Designing an antibody Fv against an RNA methyltransferase

The site on this RNA methyltransferase posed a problem of mixed chemistry. Its helices and loops set greasy and aromatic side chains among lysines and carboxylates, so a binder had to cover nonpolar surface while accommodating both signs of charge. All structures and binding outcomes described here were computed, not measured.

Target sequence, possibly a single domain: MATYKDIQIYIKSENGYVAKTCWIAHMKELHGLKPRISARRISPDKRMHPCPENKKADILAAFKHFGMVSS

Starting Fv: VH: QVQLQQSGGGLVQPGGSMKIFCAASGFDPDNSFIDWVRQSPEKGLEWVAEIYFGEDGDETYYAESVKGRFTITRDDSKSRMSLQMNSLRAEDTGIYYCSGAQKTFRYWGQGTTVTVSS VL: DIQLTQTPLSLPVSLGDQASISCRSSQSLQLGGTIILLHWYLQKPGQSPKLLIYKASNRASGVPDRFSGSGSGTDFTLKISSVEAEDLGVYFCSQTLEHLTFGGGTKLEIK

Here is the predicted structure of the unmutated complex.
């Protein structure tokens, strides 16, 4: 399984920014993966730092690249 | 149209200070980052510093040779930035490029010469 | 830091010759086995560097077919199948696996 650093390097190379580890953790939860880094929450149902909607596709593409999710 | 326009530079004495500028257009600030790279006959192309947006603001990183002496700042529009260079040394002499990366493409400014000499 | 070593430092050619430039990295530039974060630039006299090849083998927009890149891991090659006058200048490899760094350059010049 790719590290958070690997995912960050991929996104920087393809998209020109550095994704936050909390965004990556959120996306792992949304796709049924076990995040290594716990997401902070305001309440049981609300994250403090959720992945922005406009960044989700970029992180999902990284998951696909590393074989973490099905195509 | 992606463009990087540089300004500033010139002659400065050792121990002096100088600020150089880079104006970027055609970049998406949320999906790009800017590097400063300098060039000298002795060291070739040498990375100096980087700035990019994180969700919580600008993040900056510096080469060890300049850390503590050089500072990147970016203006409110996120399209203009400066490199403040303090405590300048002879080995800081060179052509300074700002270079922007967006997706798989990298663009370069025209270069600005900084000469540190008595 | 990742060190990039280019050979040769100077490459004198006649127009129409094939040219070959090598870049060796102190560590692998592979990411996930399929992405290679090694790039090639040409700098002509008095100009800033211009991207030629990205991710080891992909030509940048507007770069002629006579330029090709190959290699993986730590060993990379740039080839020019038939050198033209506009190809003269200094060639640099660079990597983006960490902060942007460059090889020492190879000057392609008329002998």
């Amino acid at each position: 399984m790719a590290t958070y650093k690997d995912i960050q390097i991929y996104i920087k190379s393809e998209n020109g920014y550095v994704a936050k580890t909390c965004w990556i953790a959120h996306m792992k939860e949304l796709h049924g993966l076990k995040p290594r880094i716990s997401a902070r929450r305001i309440s049981p149902d609300k994250r403090m730092h959720p992945c922005p909607e406009n960044k989700k596709a970029d992180i999902l593409a990284a998951f696909k690249h590393f074989g973490m999710v099905s195509s | 149209q992606v463009q990087l326009q540089q300004s500033g530079g010139g002659l400065v004495q050792p121990g002096g200070s100088m600020k150089i500028f880079c104006a970027a257009s055609g970049f998406d600030p949320d999906n790009s980052f800017i590097d400063w790279v300098r060039q000298s006959p002795e060291k070739g192309l040498e990375w100096v510093a980087e700035i990019y947006f994180g969700e919580d603001g600008d993040e900056t990183y510096y080469a060890e040779s300049v850390k503590g002496r050089f500072t990147i700042t970016r203006d409110d529009s996120k399209s203009r930035m400066s490199l403040q260079m303090n405590s300048l040394r002879a080995e800081d002499t060179g052509i300074y490029y700002c270079s922007g990366a967006q997706k798989t493409f990298r663009y370069w400014g025209q270069g600005t010469t900084v000469t540190v000499s008595s | 830091d990742i060190q990039l070593t280019q050979t040769p430092l100077s490459l004198p050619v006649s127009l129409g010759d094939q040219a070959s430039i090598s870049c060796r990295s102190s560590q692998s530039l592979q990411l996930g086995g399929t992405i290679i974060l090694l790039h090639w630039y040409l700098q002509k006299p008095g100009q800033s560097p211009k991207l030629l090849i990205y991710k080891a083998s992909n030509r940048a927009s507007g770069v002629p077919d006579r330029f090709s890149g190959s290699g993986s891991g730590t060993d990379f090659t740039l080839k020019i199948s038939s050198v033209e006058a506009e190809d003269l200048g200094v060639y640099f490899c660079s990597q983006t696996l960490e902060h942007l760094t460059f090889g020492g350059g190879t000057k392609l010049e008329i002998k």

Numbering ran sequentially along each chain. In the starting model, light-chain L31, I35 and L97 covered the target patch formed by D6, I9, Y10, H65 and F66, while heavy-chain F33 and Y52 lay against target K12, G16 and V18. Salt bridges joined heavy-chain E50 to target K12, heavy-chain E59 to target K20, and light-chain K55 to target E14. Each mutant was compared with the parent sequence, meaning the best design up to that point.

Grafting light-chain G32K onto the parent sequence loosened its predicted grip. The CDR-L1 glycine had only grazed target H65 and F66. Lysine formed a salt bridge with target D6, rested against F66 and hydrogen-bonded to the M1 backbone. These gains did not explain the result, though the loop may have needed glycine's flexibility.

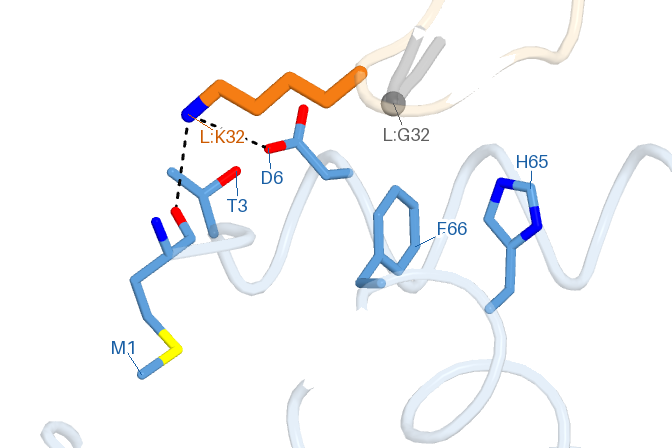
Light-chain G32K near target M1, D6, H65 and F66, with the old side chain gray, the new one orange and target residues blue. Each close-up shows one of several predicted models, with close polar atoms joined by dashes; the description keeps to bonds found in a majority of the models.

According to the structural model, heavy-chain Y52L and E59N with light-chain L37S sharply decreased binding. In CDR-H2, Y52 had covered target V18 and E59 had paired with target K20, while L37 in CDR-L1 had brushed target I9 and S13. The mutant could not be placed reliably, and the loss could not be assigned to any one swap.

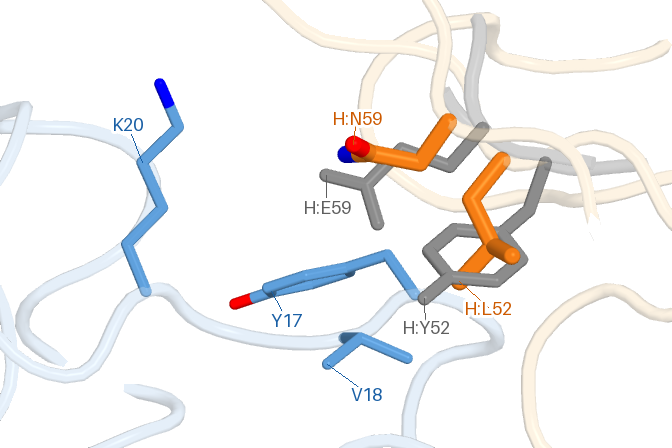
Heavy-chain Y52L and E59N beside target Y17, V18 and K20.

Predicted affinity decreased following heavy-chain D56S and K103R. Serine gave up the aspartate's faint contact with target K20. In CDR-H3, lysine had skimmed target S13 through G16, whereas arginine reached only S13 and E14. Heavy-chain F33 gained packing on target V18, but this apparently did not offset the lost negative charge or the bulkier cation.

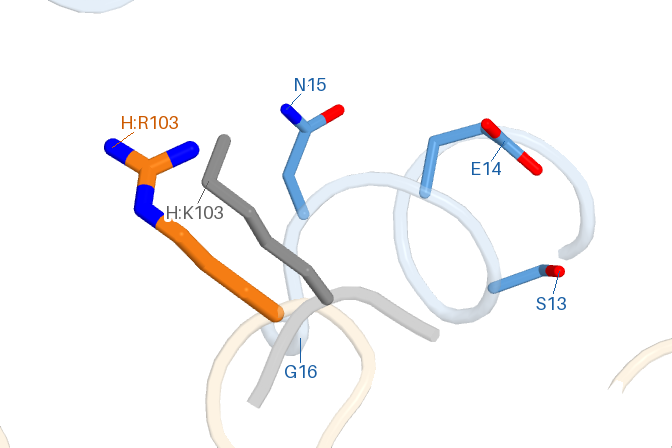
Heavy-chain K103R beside target S13, E14, N15 and G16.

With light-chain L37V and L97I in place, modelled binding fell steeply. Both leucines had faced target I9, with L97 of CDR-L3 packed against it. The replacements remained hydrophobic but branched closer to the backbone, and no dependable pose emerged. Shape may therefore have mattered at one or both positions.

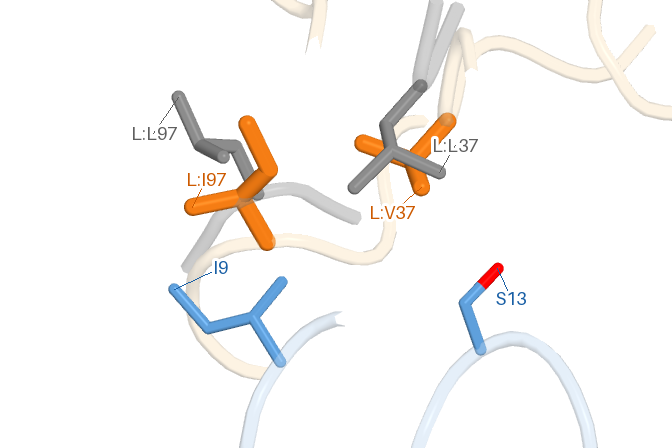
Light-chain L97I and L37V near target I9 and S13.

Introduced together, heavy-chain G54V and light-chain L37F were a major setback for predicted binding. G54 in CDR-H2 had lightly touched target K20, as L37 had target I9 and S13. The mutant's position was uncertain. Either larger side chain might have crowded its surroundings or distorted its loop.

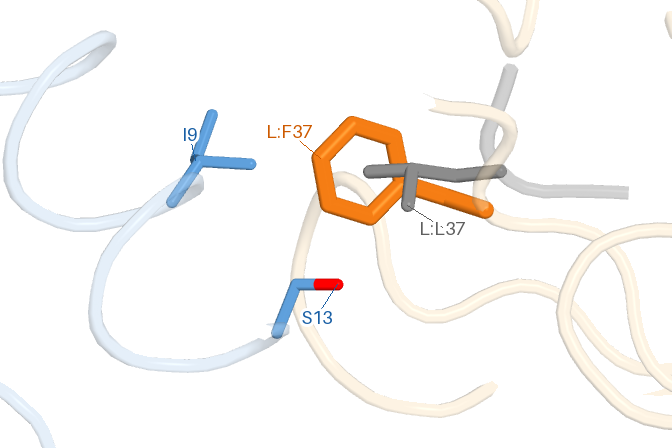
Light-chain L37F near target I9 and S13.

The heavy-chain F33Y mutant was predicted to associate less readily than the parent sequence. This CDR-H1 ring had packed on target K12 and G16, and with tyrosine the complex could not be modelled with confidence. Since only a hydroxyl had been added, the site probably suited a wholly nonpolar ring.

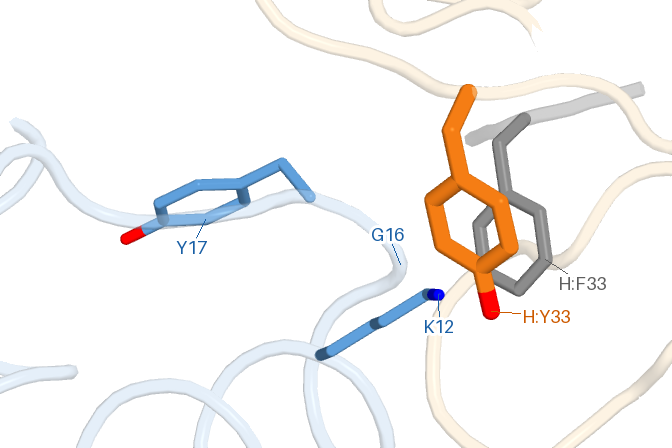
Heavy-chain F33Y beside target K12, G16 and Y17.

Putting light-chain L31R into the parent sequence greatly loosened its modelled grip. The CDR-L1 leucine had nestled among target D6, I9, Y10 and F66, and arginine yielded no reliable pose. Despite the nearby aspartate, this mostly hydrophobic patch seemed poorly suited to a long, charged side chain.

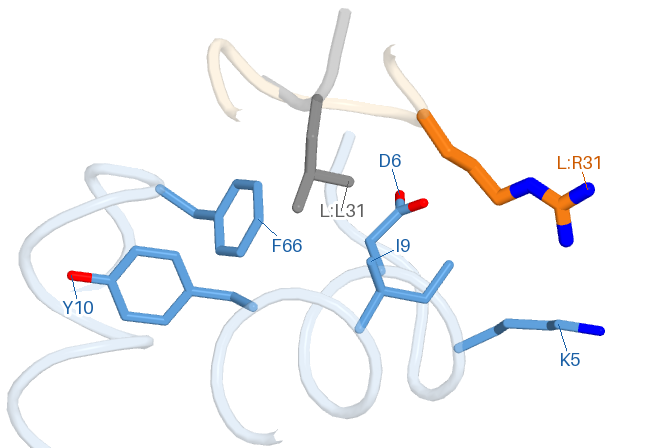
Light-chain L31R among target K5, D6, I9, Y10 and F66.

In the model, heavy-chain D30N and F33Y with light-chain I35V strongly decreased binding. D30 had made a backbone hydrogen bond with target K55, F33 had covered target K12 and G16, and I35 had packed on target Y10 and H65. No trustworthy pose remained. The drop exceeded that of F33Y alone, suggesting a further cost from one or both of the other swaps.

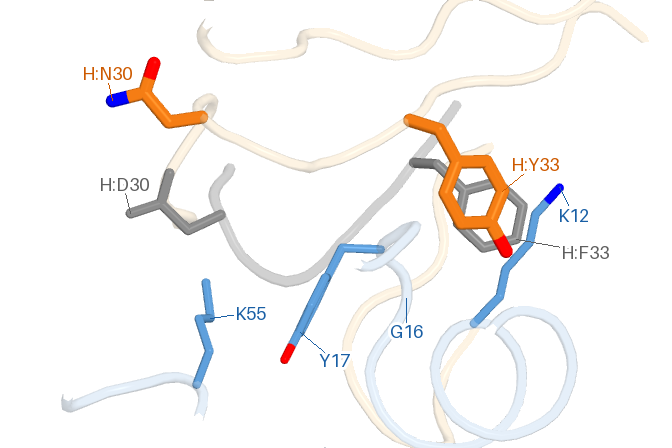
Heavy-chain F33Y and D30N near target K12, G16, Y17 and K55.

Computed affinity increased following light-chain I35M. Isoleucine in CDR-L1 had rested on target Y10 and H65, whereas methionine lay against Y10 and E14. Its longer, unbranched side chain probably followed the helix surface more easily while staying nonpolar beside the tyrosine ring. This mutant became the parent sequence.

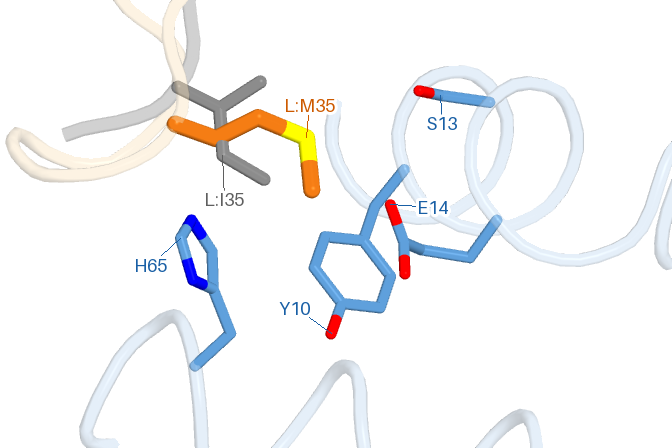
Light-chain I35M near target Y10, S13, E14 and H65.

With heavy-chain N31Y and light-chain H99A in place, predicted binding rose. Asparagine in CDR-H1 had packed on target Y17, and the broader tyrosine covered N15 as well. Heavy-chain Y52 gained packing and a hydrogen bond with target K12, and the bond between heavy-chain D30 and target K55, present at the start, reappeared. Light-chain position 99 made no steady target contact in either form, so the tyrosine offered the more visible explanation, though it was not tested alone. Both swaps were carried forward.

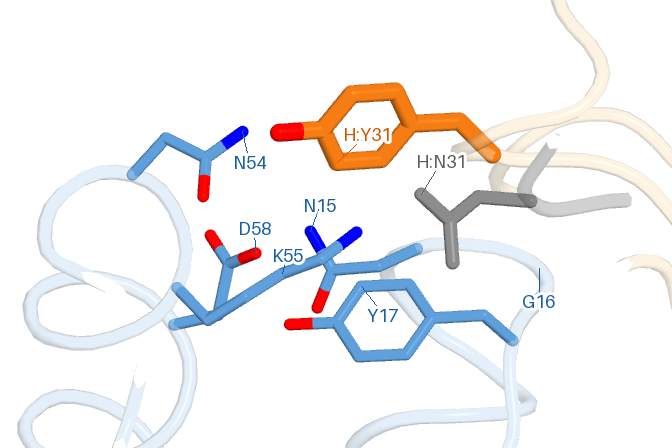
Heavy-chain N31Y near target N15, G16 and Y17, with the old binder laid onto the new pose.

Heavy-chain Y31H and F33Q together were a large setback for modelled binding. Histidine kept target N15 and hydrogen-bonded to D58 but left Y17, while glutamine kept target G16 but left K12. Heavy-chain E55 gained packing on target K20, yet heavy-chain D30, S32 and Y52 lost their hydrogen bonds to the target. The smaller, more polar pair apparently seated CDR-H1 less well.

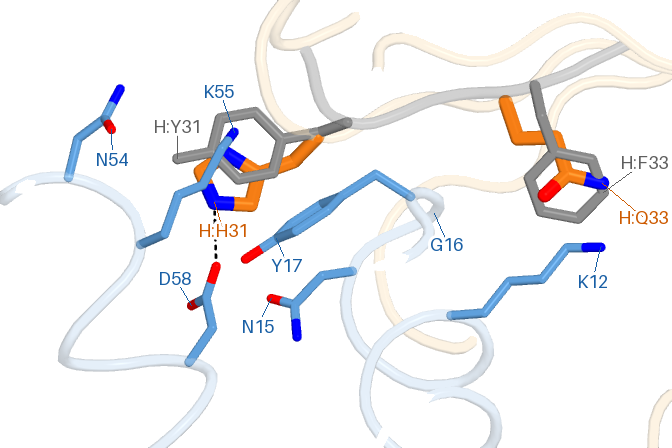
Heavy-chain Y31H and F33Q near target K12, N15, G16, Y17 and D58.

The heavy-chain K103G mutant was predicted to associate far less readily. Lysine had made only glancing contact with target K12 through G16. Glycine kept most of this, although heavy-chain D30 lost its bond to target K55. Such modest changes did not explain the size of the drop. Lysine's particular shape may have supported CDR-H3, which would also fit the earlier arginine mutant.

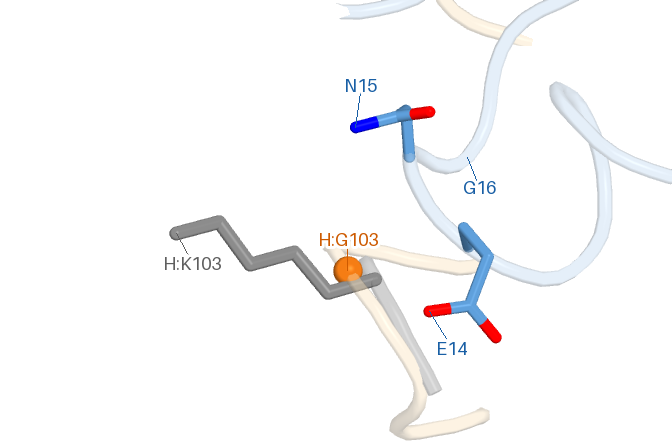
Heavy-chain K103G beside target E14, N15 and G16.

Adding heavy-chain D30N and T104M with light-chain T34V weakened the predicted grip. Asparagine lost the aspartate's hydrogen bond with target K55, merely brushing K55 and Y17. In CDR-H3, methionine only grazed target S13 and E14, where threonine had packed on E14. Light-chain position 34 stayed in faint contact with target H65. Either heavy-chain swap could plausibly have contributed.

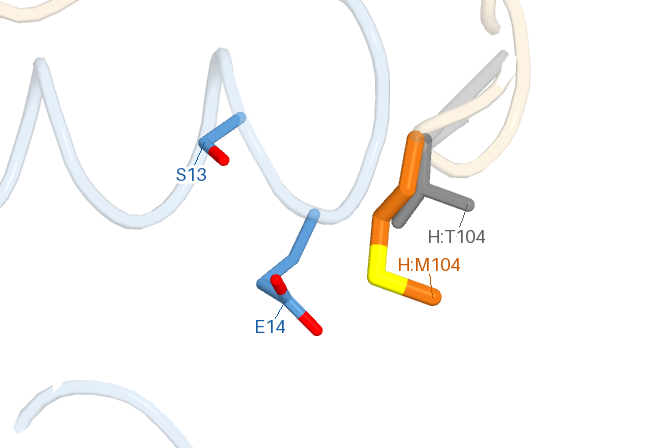
Heavy-chain T104M beside target S13 and E14.

According to the model, heavy-chain T104A left binding essentially unaffected. Alanine traded threonine's packing on target E14 for light contact with S13 and E14, and heavy-chain E59 lost its salt bridge to target K20. Neither interaction appeared essential. The parent sequence stood.

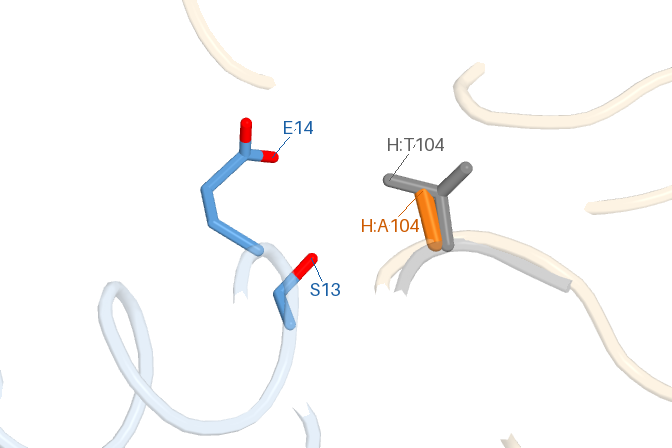
Heavy-chain T104A beside target S13 and E14.

Predicted affinity increased following heavy-chain S32G and Y52I with light-chain A56L. Glycine gave up serine's backbone hydrogen bond with target G16. Isoleucine kept the packing on target V18 but dropped tyrosine's contacts with K12. Light-chain position 56, in CDR-L2, had no steady target contact before or after.

The neighboring contacts also changed. Heavy-chain Y31 left target N15, packed on K20 and made a backbone-to-backbone hydrogen bond with V18. Heavy-chain D28 formed a salt bridge with target K55, while the links from heavy-chain D30 to K55 and heavy-chain E59 to K20 disappeared. Glycine's flexibility and the smaller isoleucine may have let CDR-H1 resettle, but no swap was isolated. All three were carried forward.

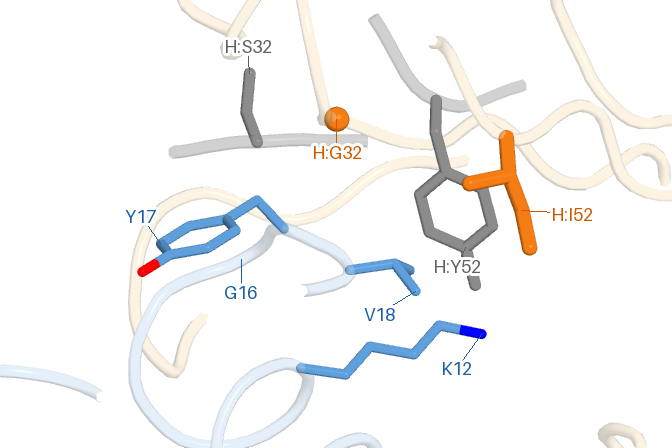
Heavy-chain Y52I and S32G near target K12, G16, Y17 and V18.

With heavy-chain T104A placed in this new parent sequence, computed binding stayed about level. Threonine's packing on target E14 gave way to a backbone-to-backbone hydrogen bond with the same residue, which required no particular side chain. The swap was not kept.

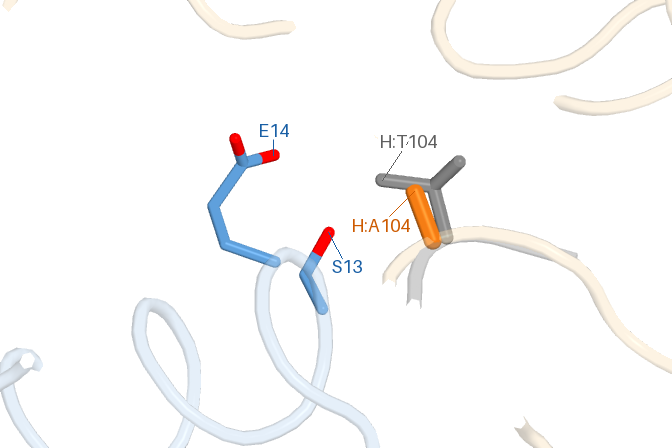
Heavy-chain T104A in the updated parent sequence, near target S13 and E14.

Heavy-chain F105L was a roughly neutral change for predicted binding. Neither side chain at this CDR-H3 position touched the target consistently, and leucine presumably preserved enough hydrophobic bulk within the Fv. The parent sequence was retained.

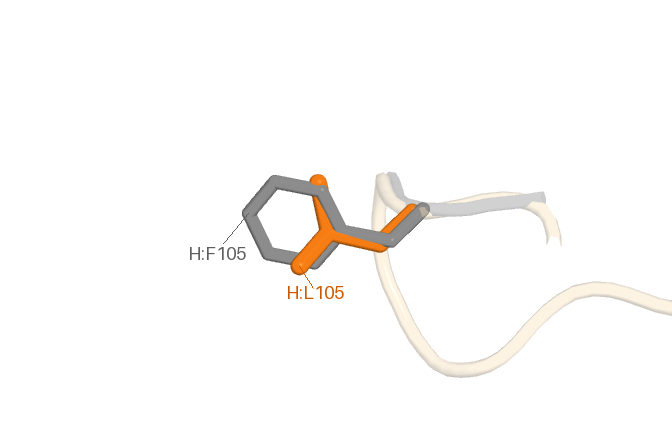
Heavy-chain F105L, with no target residue close enough to be drawn.

The best design overall carried heavy-chain N31Y, S32G and Y52I and light-chain I35M, A56L and H99A. It was predicted to bind far better than the starting Fv, with a confidently modelled interface.

Final Fv: VH: QVQLQQSGGGLVQPGGSMKIFCAASGFDPDYGFIDWVRQSPEKGLEWVAEIIFGEDGDETYYAESVKGRFTITRDDSKSRMSLQMNSLRAEDTGIYYCSGAQKTFRYWGQGTTVTVSS VL: DIQLTQTPLSLPVSLGDQASISCRSSQSLQLGGTMILLHWYLQKPGQSPKLLIYKLSNRASGVPDRFSGSGSGTDFTLKISSVEAEDLGVYFCSQTLEALTFGGGTKLEIK

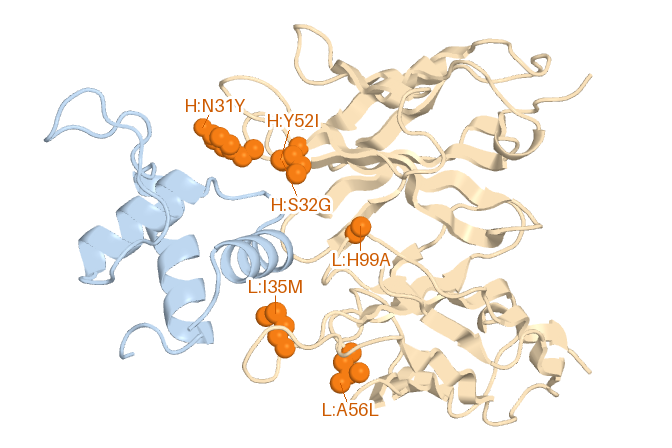
The whole final complex, with the target pale blue, the binder pale orange and side chains that differ from the start as orange spheres.

On the target's helical face, the predictions favored flexible, nonpolar side chains: light-chain L31 against target D6, I9, Y10 and F66, and light-chain M35 across target Y10, E14 and H65. Around the target loop, they favored designs with aromatic rings and aliphatic packing. Heavy-chain F33 covered target K12 and G16, heavy-chain I52 met target V18, and heavy-chain Y31 lay on target Y17, K20 and W23 while bonding to the V18 backbone, with glycine next to it in CDR-H1.

The favored design also matched charges, pairing heavy-chain D28 with target K55, heavy-chain E50 with target K12, and light-chain K55 with target E14, though these pairs were not tested directly. Lysine was preferred at heavy-chain 103, where the backbone bonded to target G16. Heavy-chain 104 tolerated alanine and 105 tolerated leucine.

The predictions argued against arginine at light-chain 31, lysine at light-chain 32, tyrosine at heavy-chain 33 and glycine at heavy-chain 103. Replacing light-chain L37 or making heavy-chain 31 and 33 more polar also looked risky, although that evidence came only from combined swaps.